Mutating a minibinder against leucine--tRNA ligase

The target is leucine--tRNA ligase from Acidimicrobiales, possibly a single domain of it.

Target sequence: MKPPQDDVDWEDVSIDGAFRFLTRVWRLSLSASEIGSIESRPPTEADQQIEKLRHRLIDAVTQDFERWSYNTAVAKLMGFLNELYRYVQAPGGAAESTLADAVDTLLLLLAPATPHITAELWSLRHGEAAHIHGESWPVADPAQLVDDTVTMVVQINGKVRDRIEVPAEIDGAGAEALCLASPAIQEALRGAVPTKVIARPPKLVNLVVPQA

Starting binder: DKEKEKRRKQLKKLDAIIIFLIDQIQRKGSSKEEIEKIMKKVSSDFPDDAGEELKIVLDIIFSMR

The predicted pose of the binder on its target:
């Protein structure tokens, strides 16, 4: 039996879900300012991944707001919050500066959709005189927007002949195409046609060619 | 302070309603009449000035459609 359109339970569940999301934003934002972290350590892979996600989030959410798509912007921000909780809870913990930047970015991007709690949190984090709605919109670092690359080893009959930078998400067909486009591989093949291609993307492709 | 805690809970609930309304309008395509019905049911939970703020936000969101 379908609930009626004025069913309070349906509306309460949706509002309750948003309330739970904002409660998690609140808890993380205040925890970031109160948790001591290892400040002088070198950046870990996790720290660098969060920083990359932060810049990609700025770019994607900005595009959403430019086309007035607030719903997709909020959905992306919910996903980022989940990533921040995983980051904080992972072994080794969060770097204080990385988490603080991530939280401040989250608040700035969320402010158009949730102006009241983001203003309150901003003042708690940065002082009574700080006003989030007067802050500049965050700008993504273009260097952080490039796709992740991996060094792919290319072998001919098991012998390494090239190393090429490929997208980390490359599939077998893409990996084969890049191998065959390599000038070093074309030179090493000298016109021979591989009889078999063994691809283990993104890290390895082995081209099998007839032996002399 | 209990006064600050109560205010902060109200601010979170107000913004939760804004998120919900964004979803209703932009994803579900709910009509202005359907939204007004929802707002009528929840308006008693907020101070009178919060209701005025929600109306302004709704007008902005509907103008973007």
């Amino acid at each position: 039996m379908k609930p009626p359109q004025d069913d309070v339970d349906w509306e309460d569940v949706s509002i309750d879900g948003a309330f739970r999301f904002l409660t998690r934003v609140w808890r993380l934002s205040l925890s970031a300012s109160e948790i001591g972290s290892i400040e002088s350590r070198p950046p870990t892979e996790a720290d660098q991944q969060i920083e990359k996600l932060r810049h990609r989030l700025i770019d994607a959410v900005t595009q959403d707001f430019e086309r007035w798509s607030y719903n997709t912007a909020v959905a992306k921000l919910m996903g980022f919050l989940n990533e921040l909780y995983r980051y904080v809870q992972a072994p080794g913990g969060a770097a204080e500066s990385t988490l603080a930047d991530a939280v401040d970015t989250l608040l700035l991007l969320l402010a158009p959709a949730t102006p009241h709690i983001t203003a309150e949190l901003w003042s708690l984090r940065h002082g009574e005189a700080a006003h989030i709605h007067g802050e500049s919109w965050p700008v993504a670092d273009p260097a952080q927007l490039v796709d992740d690359t991996v060094t792919m080893v290319v072998q001919i009959n098991g012998k390494v002949r090239d190393r090429i930078e490929v997208p980390a998400e490359i599939d077998g067909a893409g990996a084969e195409a890049l191998c065959l486009a390599s000038p070093a591989i074309q030179e090493a093949l000298r016109g021979a046609v591989p009889t078999k291609v063994i691809a283990r993307p993104p890290k390895l492709v082995n081209l099998v060619v007839p032996q002399a | 302070d209990k006064e600050k805690e109560k205010r902060r809970k109200q601010l979170k609930k107000l913004d939760a309603i804004i998120i919900f309304l964004i979803d209703q309008i932009q994803r579900k395509g709910s009509s202005k009449e359907e939204i007004e019905k929802i707002m009528k049911k929840v308006s008693s939970d907020f101070p009178d000035d919060a209701g005025e703020e929600l109306k302004i936000v709704l007008d902005i969101i509907f103008s973007m459609r």

All structures and outcomes here are computed, with no binding measurements behind them.

The first mutant, L11E/I22E, ranks far worse than the start and has no reliable pose. Binder L11 originally rests on target H116 and E120, and I22 on target Y70, N71 and A113. Burying carboxylates there, one beside a target glutamate, is probably costly, though their effects cannot be separated. The start remains the running best.

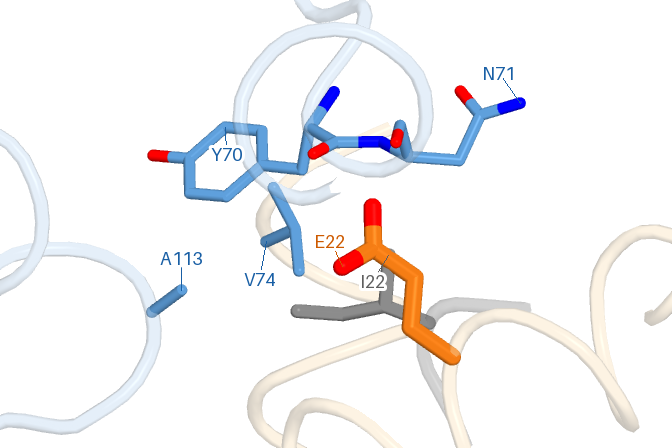
I22E overlaid on the earlier pose near target Y70, N71 and A113, with the old side chain gray, the new orange and target residues blue. Dashes in these pictures mark polar contacts in a single prediction; the text follows the consensus of the predictions, so the two can differ.

R8K ranks about level and is not kept. Lysine still touches target W26 but gives up arginine's contact with L124 and salt bridge to E120. The pose shifts, and new contacts, including a hydrogen bond from binder K12 to target T23, may compensate.

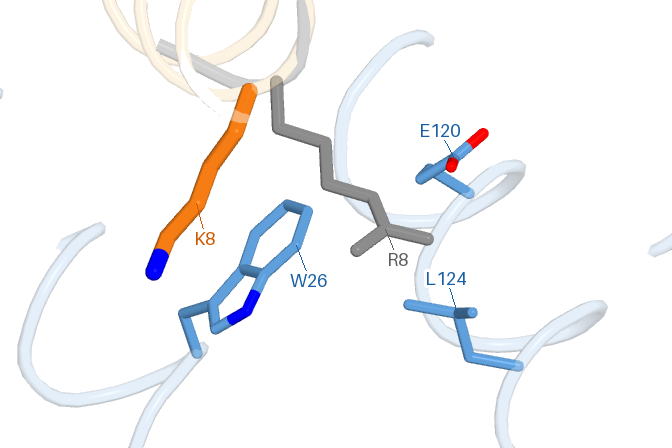
R8K beside target W26, E120 and L124.

With I19Q/K41E, computed binding drops sharply. Binder I19, on the first helix, normally sits in a largely nonpolar pocket of target A18, F21, L22, V74 and T114, while K41, on the second, has no lasting target contact. The mutant cannot be placed reliably, but I suspect the pocket leaves glutamine's amide short of hydrogen-bond partners.

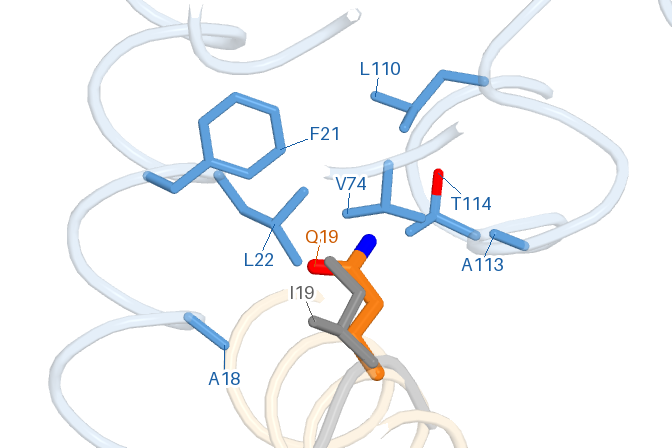
I19Q overlaid on the earlier pose among target A18, F21, L22, V74 and T114.

K12L/F20W leaves the ranking essentially unchanged and is set aside. Leucine covers target F19, L22 and I117 as lysine did, suggesting that this patch mainly needs hydrocarbon. Tryptophan, despite its bulk, meets the same target S14 and I15 as phenylalanine.

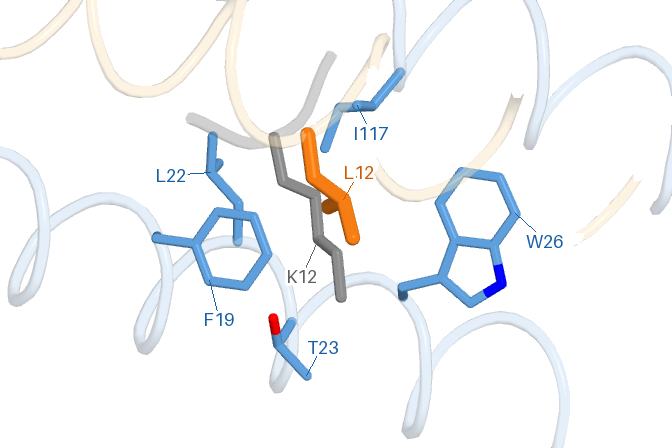
K12L against target F19, L22 and I117.

The modelled interface deteriorates badly with I19E/F20L, leaving no convincing pose. Glutamate would bring a charge into the pocket around target F21 and V74, while leucine removes the ring lying on target S14 and I15. The buried charge seems the likelier problem.

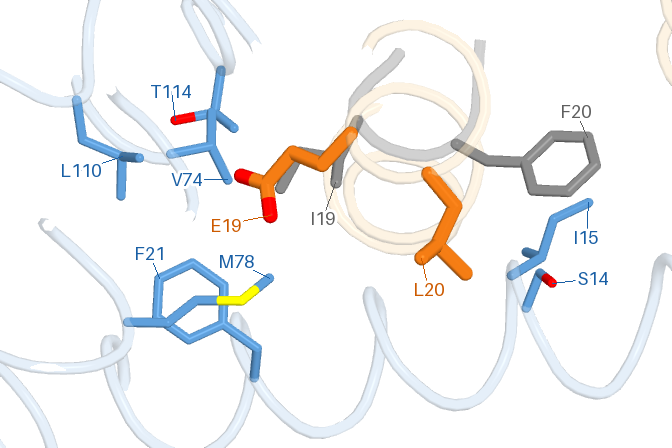
I19E/F20L overlaid on the earlier pose near target S14, I15, F21 and V74.

D15W/Q26L ranks far worse, and its placement is uncertain. Binder D15 normally hydrogen-bonds to the backbone of target H116 and I117 and to the histidine side chain; Q26 bonds to the backbone of target W68, Y70 and N71. Both sites lie near the start of a target helix, where exposed backbone groups need partners. Neither replacement is likely to reproduce those bonds.

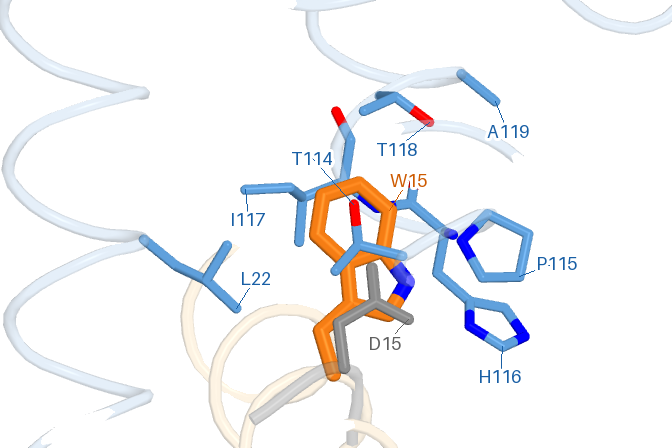
D15W overlaid on the earlier pose near target T114, H116 and I117.

Computed binding goes down for R8V/I19Y. Valine keeps only target W26 of arginine's partners. Tyrosine retains target A18 and V74 and reaches M78, but loses F21, L22 and T114, while binder I22 and Q26 pack less against target N71. The ring may fit the pocket poorly.

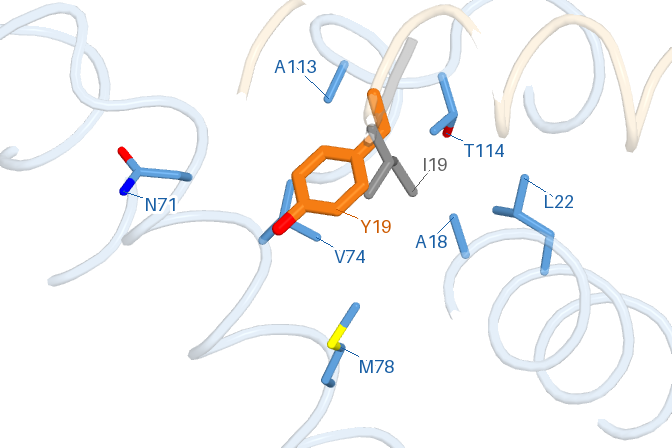
I19Y among target A18, L22, V74 and M78.

K12L/M64H ranks better and becomes the running best. Leucine holds target F19, L22 and I117 and now reaches W26. Near the binder's C terminus, histidine gives up methionine's contact with target Y70 but adds a hydrogen bond to W68. Binder I18 also picks up target P115, and I61 target Y70, while R8 loses its salt bridge. K12L brought no gain alongside F20W, so M64H or the pairing may matter, but neither change is tested alone.

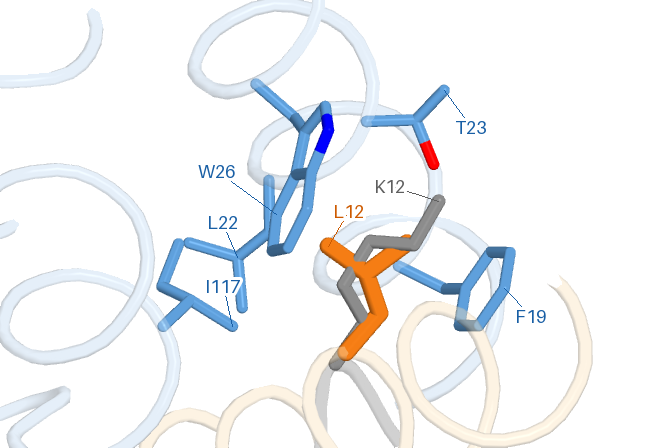
K12L beside target F19, L22, W26 and I117.

For L11E/I19N, computed binding falls far below the running best, and no dependable pose emerges. Binder position 11 again puts an acid near target E120, and asparagine offers the nonpolar pocket a short, polar side chain. Either could account for the loss.

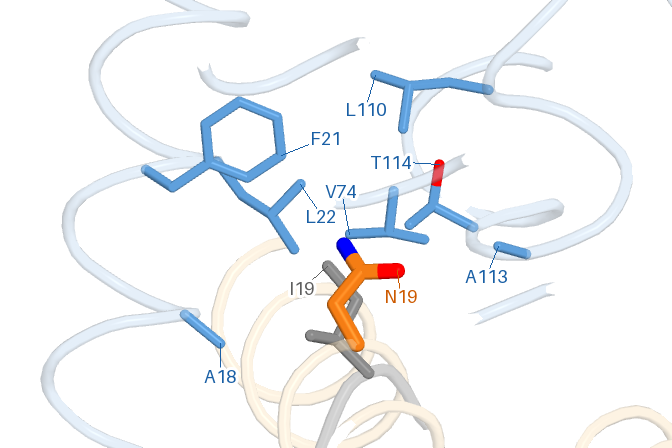
I19N overlaid on the earlier pose among target A18, F21, L22 and V74.

A50Q makes no real difference to the ranking and is not retained. Neither residue at this third-helix position steadily engages the target. Binder I19 and D23 gain contacts with target W10, without evident benefit.

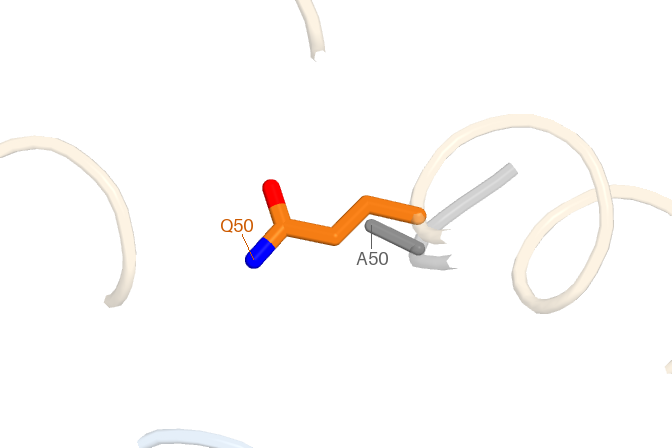
A50Q, with no target residue near enough to draw.

The mutant L14E/A16Q ranks worse. Glutamate still lies against target H116, though it offers less nonpolar surface than leucine. Glutamine keeps target F19 and hydrogen-bonds to the I15 backbone, but loses alanine's contact with A18. A small residue may let the helices sit closer, and the new bond does not rescue the pair.

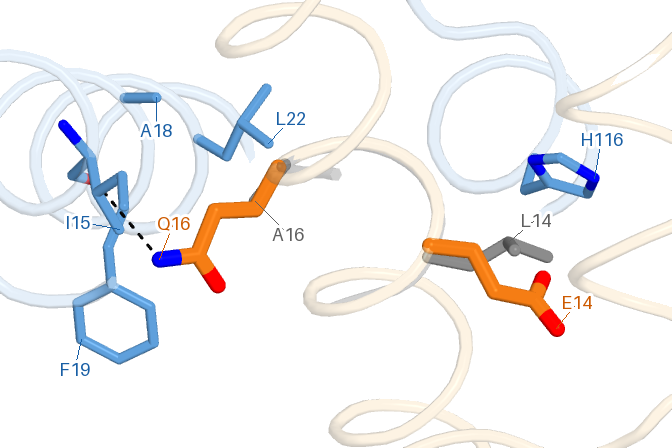
L14E/A16Q near target I15, A18, F19 and H116.

With K13R, computed binding holds steady, so lysine stays. It lies against target F19, whereas arginine only grazes I15 and F19, suggesting that this contact contributes little.

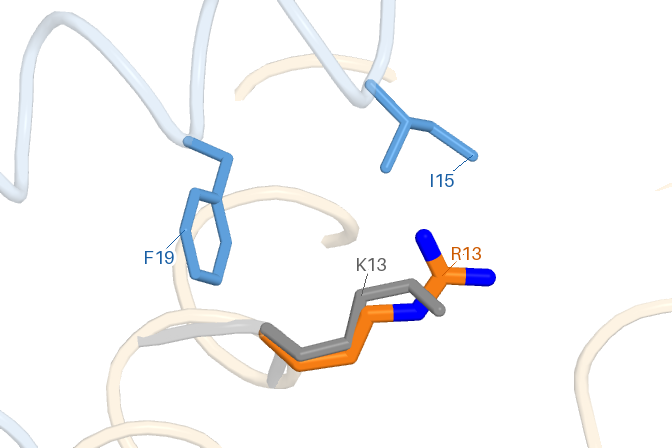
K13R beside target I15 and F19.

The modelled interface deteriorates with I38K/P47D. Neither binder position, in the second helix and the following loop, has a steady target partner before or after. Yet binder F20, I61 and H64 lose their packing against target S14, Y70 and W68, respectively. Direct contacts do not explain this; the changes may disturb the binder's own fold.

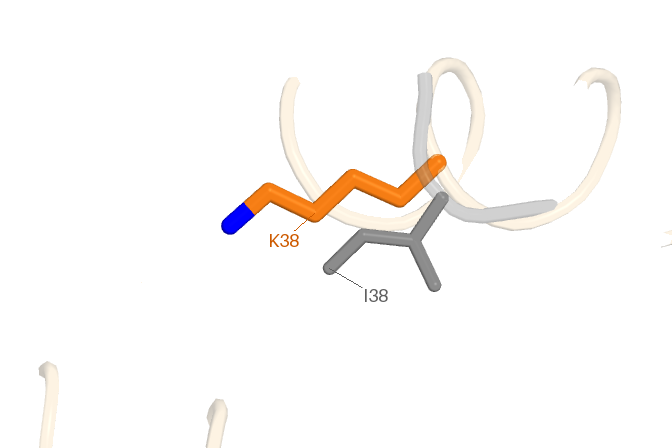
I38K with the old binder overlaid on the new pose and no target residue within drawing range.

K13V/I22V lowers computed binding. Binder V13 still touches target F19, and V22 keeps target Y70 and N71 but no longer reaches A113. Binder Q26, I61 and H64 also lose packing along target W68 to Y70. Isoleucine's extra carbon may help seat this end of the interface, although K13V could share the blame.

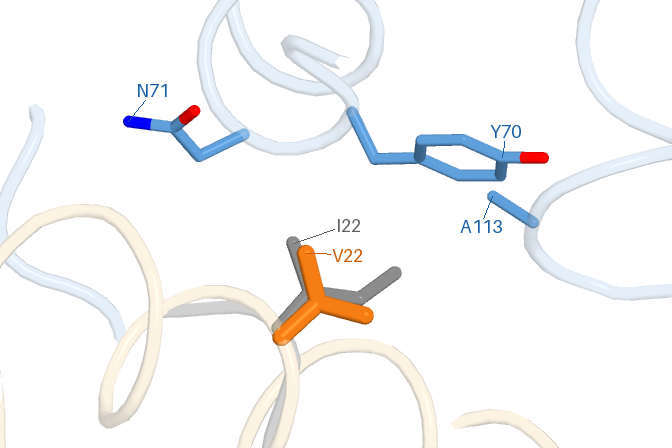
I22V against target Y70, N71 and A113.

E53V raises computed binding and joins the running best. The old glutamate, on the third helix, hydrogen-bonds to target H116; valine makes no lasting target contact, and binder E52 takes over the bond. Binder L11 gains target W26 and F46 gains target I15, while K13 and I61 lose contacts. The benefit looks indirect, perhaps a better seating of the helices.

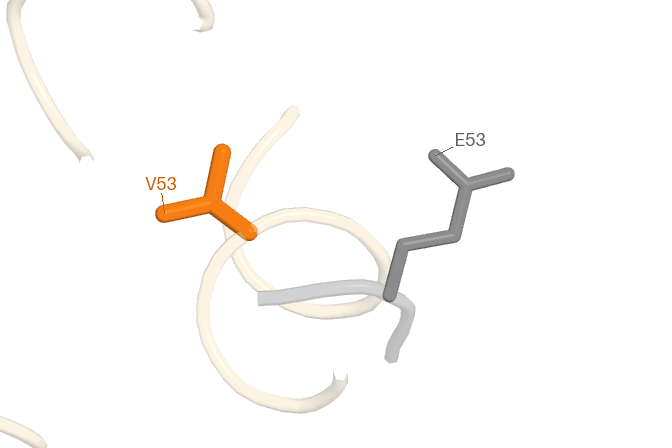
E53V with the old binder overlaid on the new pose and no target residue close enough to show.

The modelled interface improves with R8K/D23F, and both changes are kept. Lysine retains arginine's contact with target W26. Where aspartate only brushed target N71, phenylalanine lies across N71, V74 and A75, and binder Q26 gains a backbone hydrogen bond to N71. Covering more nonpolar surface is the likely gain, since R8K alone was neutral, albeit in the starting design.

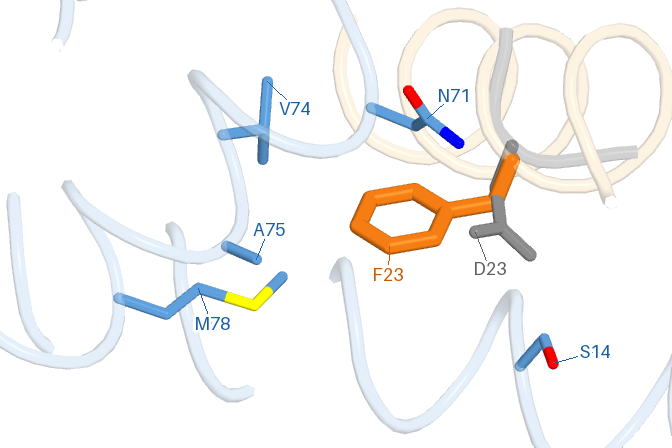
D23F beside target N71, V74, A75 and M78.

The overall best is R8K/K12L/D23F/E53V/M64H, which ranks far better than the start and has a confidently predicted interface.

Final binder: DKEKEKRKKQLLKLDAIIIFLIFQIQRKGSSKEEIEKIMKKVSSDFPDDAGEVLKIVLDIIFSHR

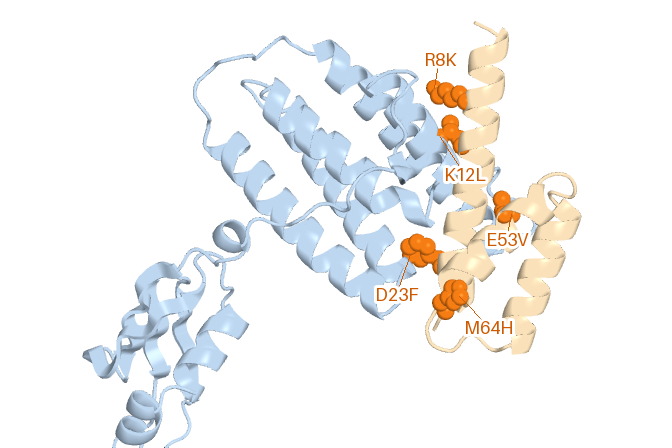
The final complex, with the target pale blue, the binder pale orange and side chains that differ from the start as orange spheres.

The predictions favor a binder whose first helix combines nonpolar packing with precise hydrogen bonds. They prefer isoleucine at 19 in the pocket around target F21, L22 and V74, isoleucine at 22 against target Y70 and A113, and probably a small residue at 16. Leucine at 12 and phenylalanine at 23 extend the packing toward target W26 and A75. Binder D15 and Q26 supply polar partners for the target backbone, while L11, L14 and a hydrogen bond from E52 surround target H116, with valine preferred over glutamate at binder position 53. The salt bridge from binder position 8 appears dispensable, though R7 keeps one to target E120, and H64 has no steady contact in the final model.

Much of the evidence comes from paired changes, but the predictions argue against polar, charged or bulky residues at binder position 19, acids at 11, 14 or 22, shortening I22, nonpolar replacements for D15 and Q26, and charges at 38 and 47, even though those two lie away from the target.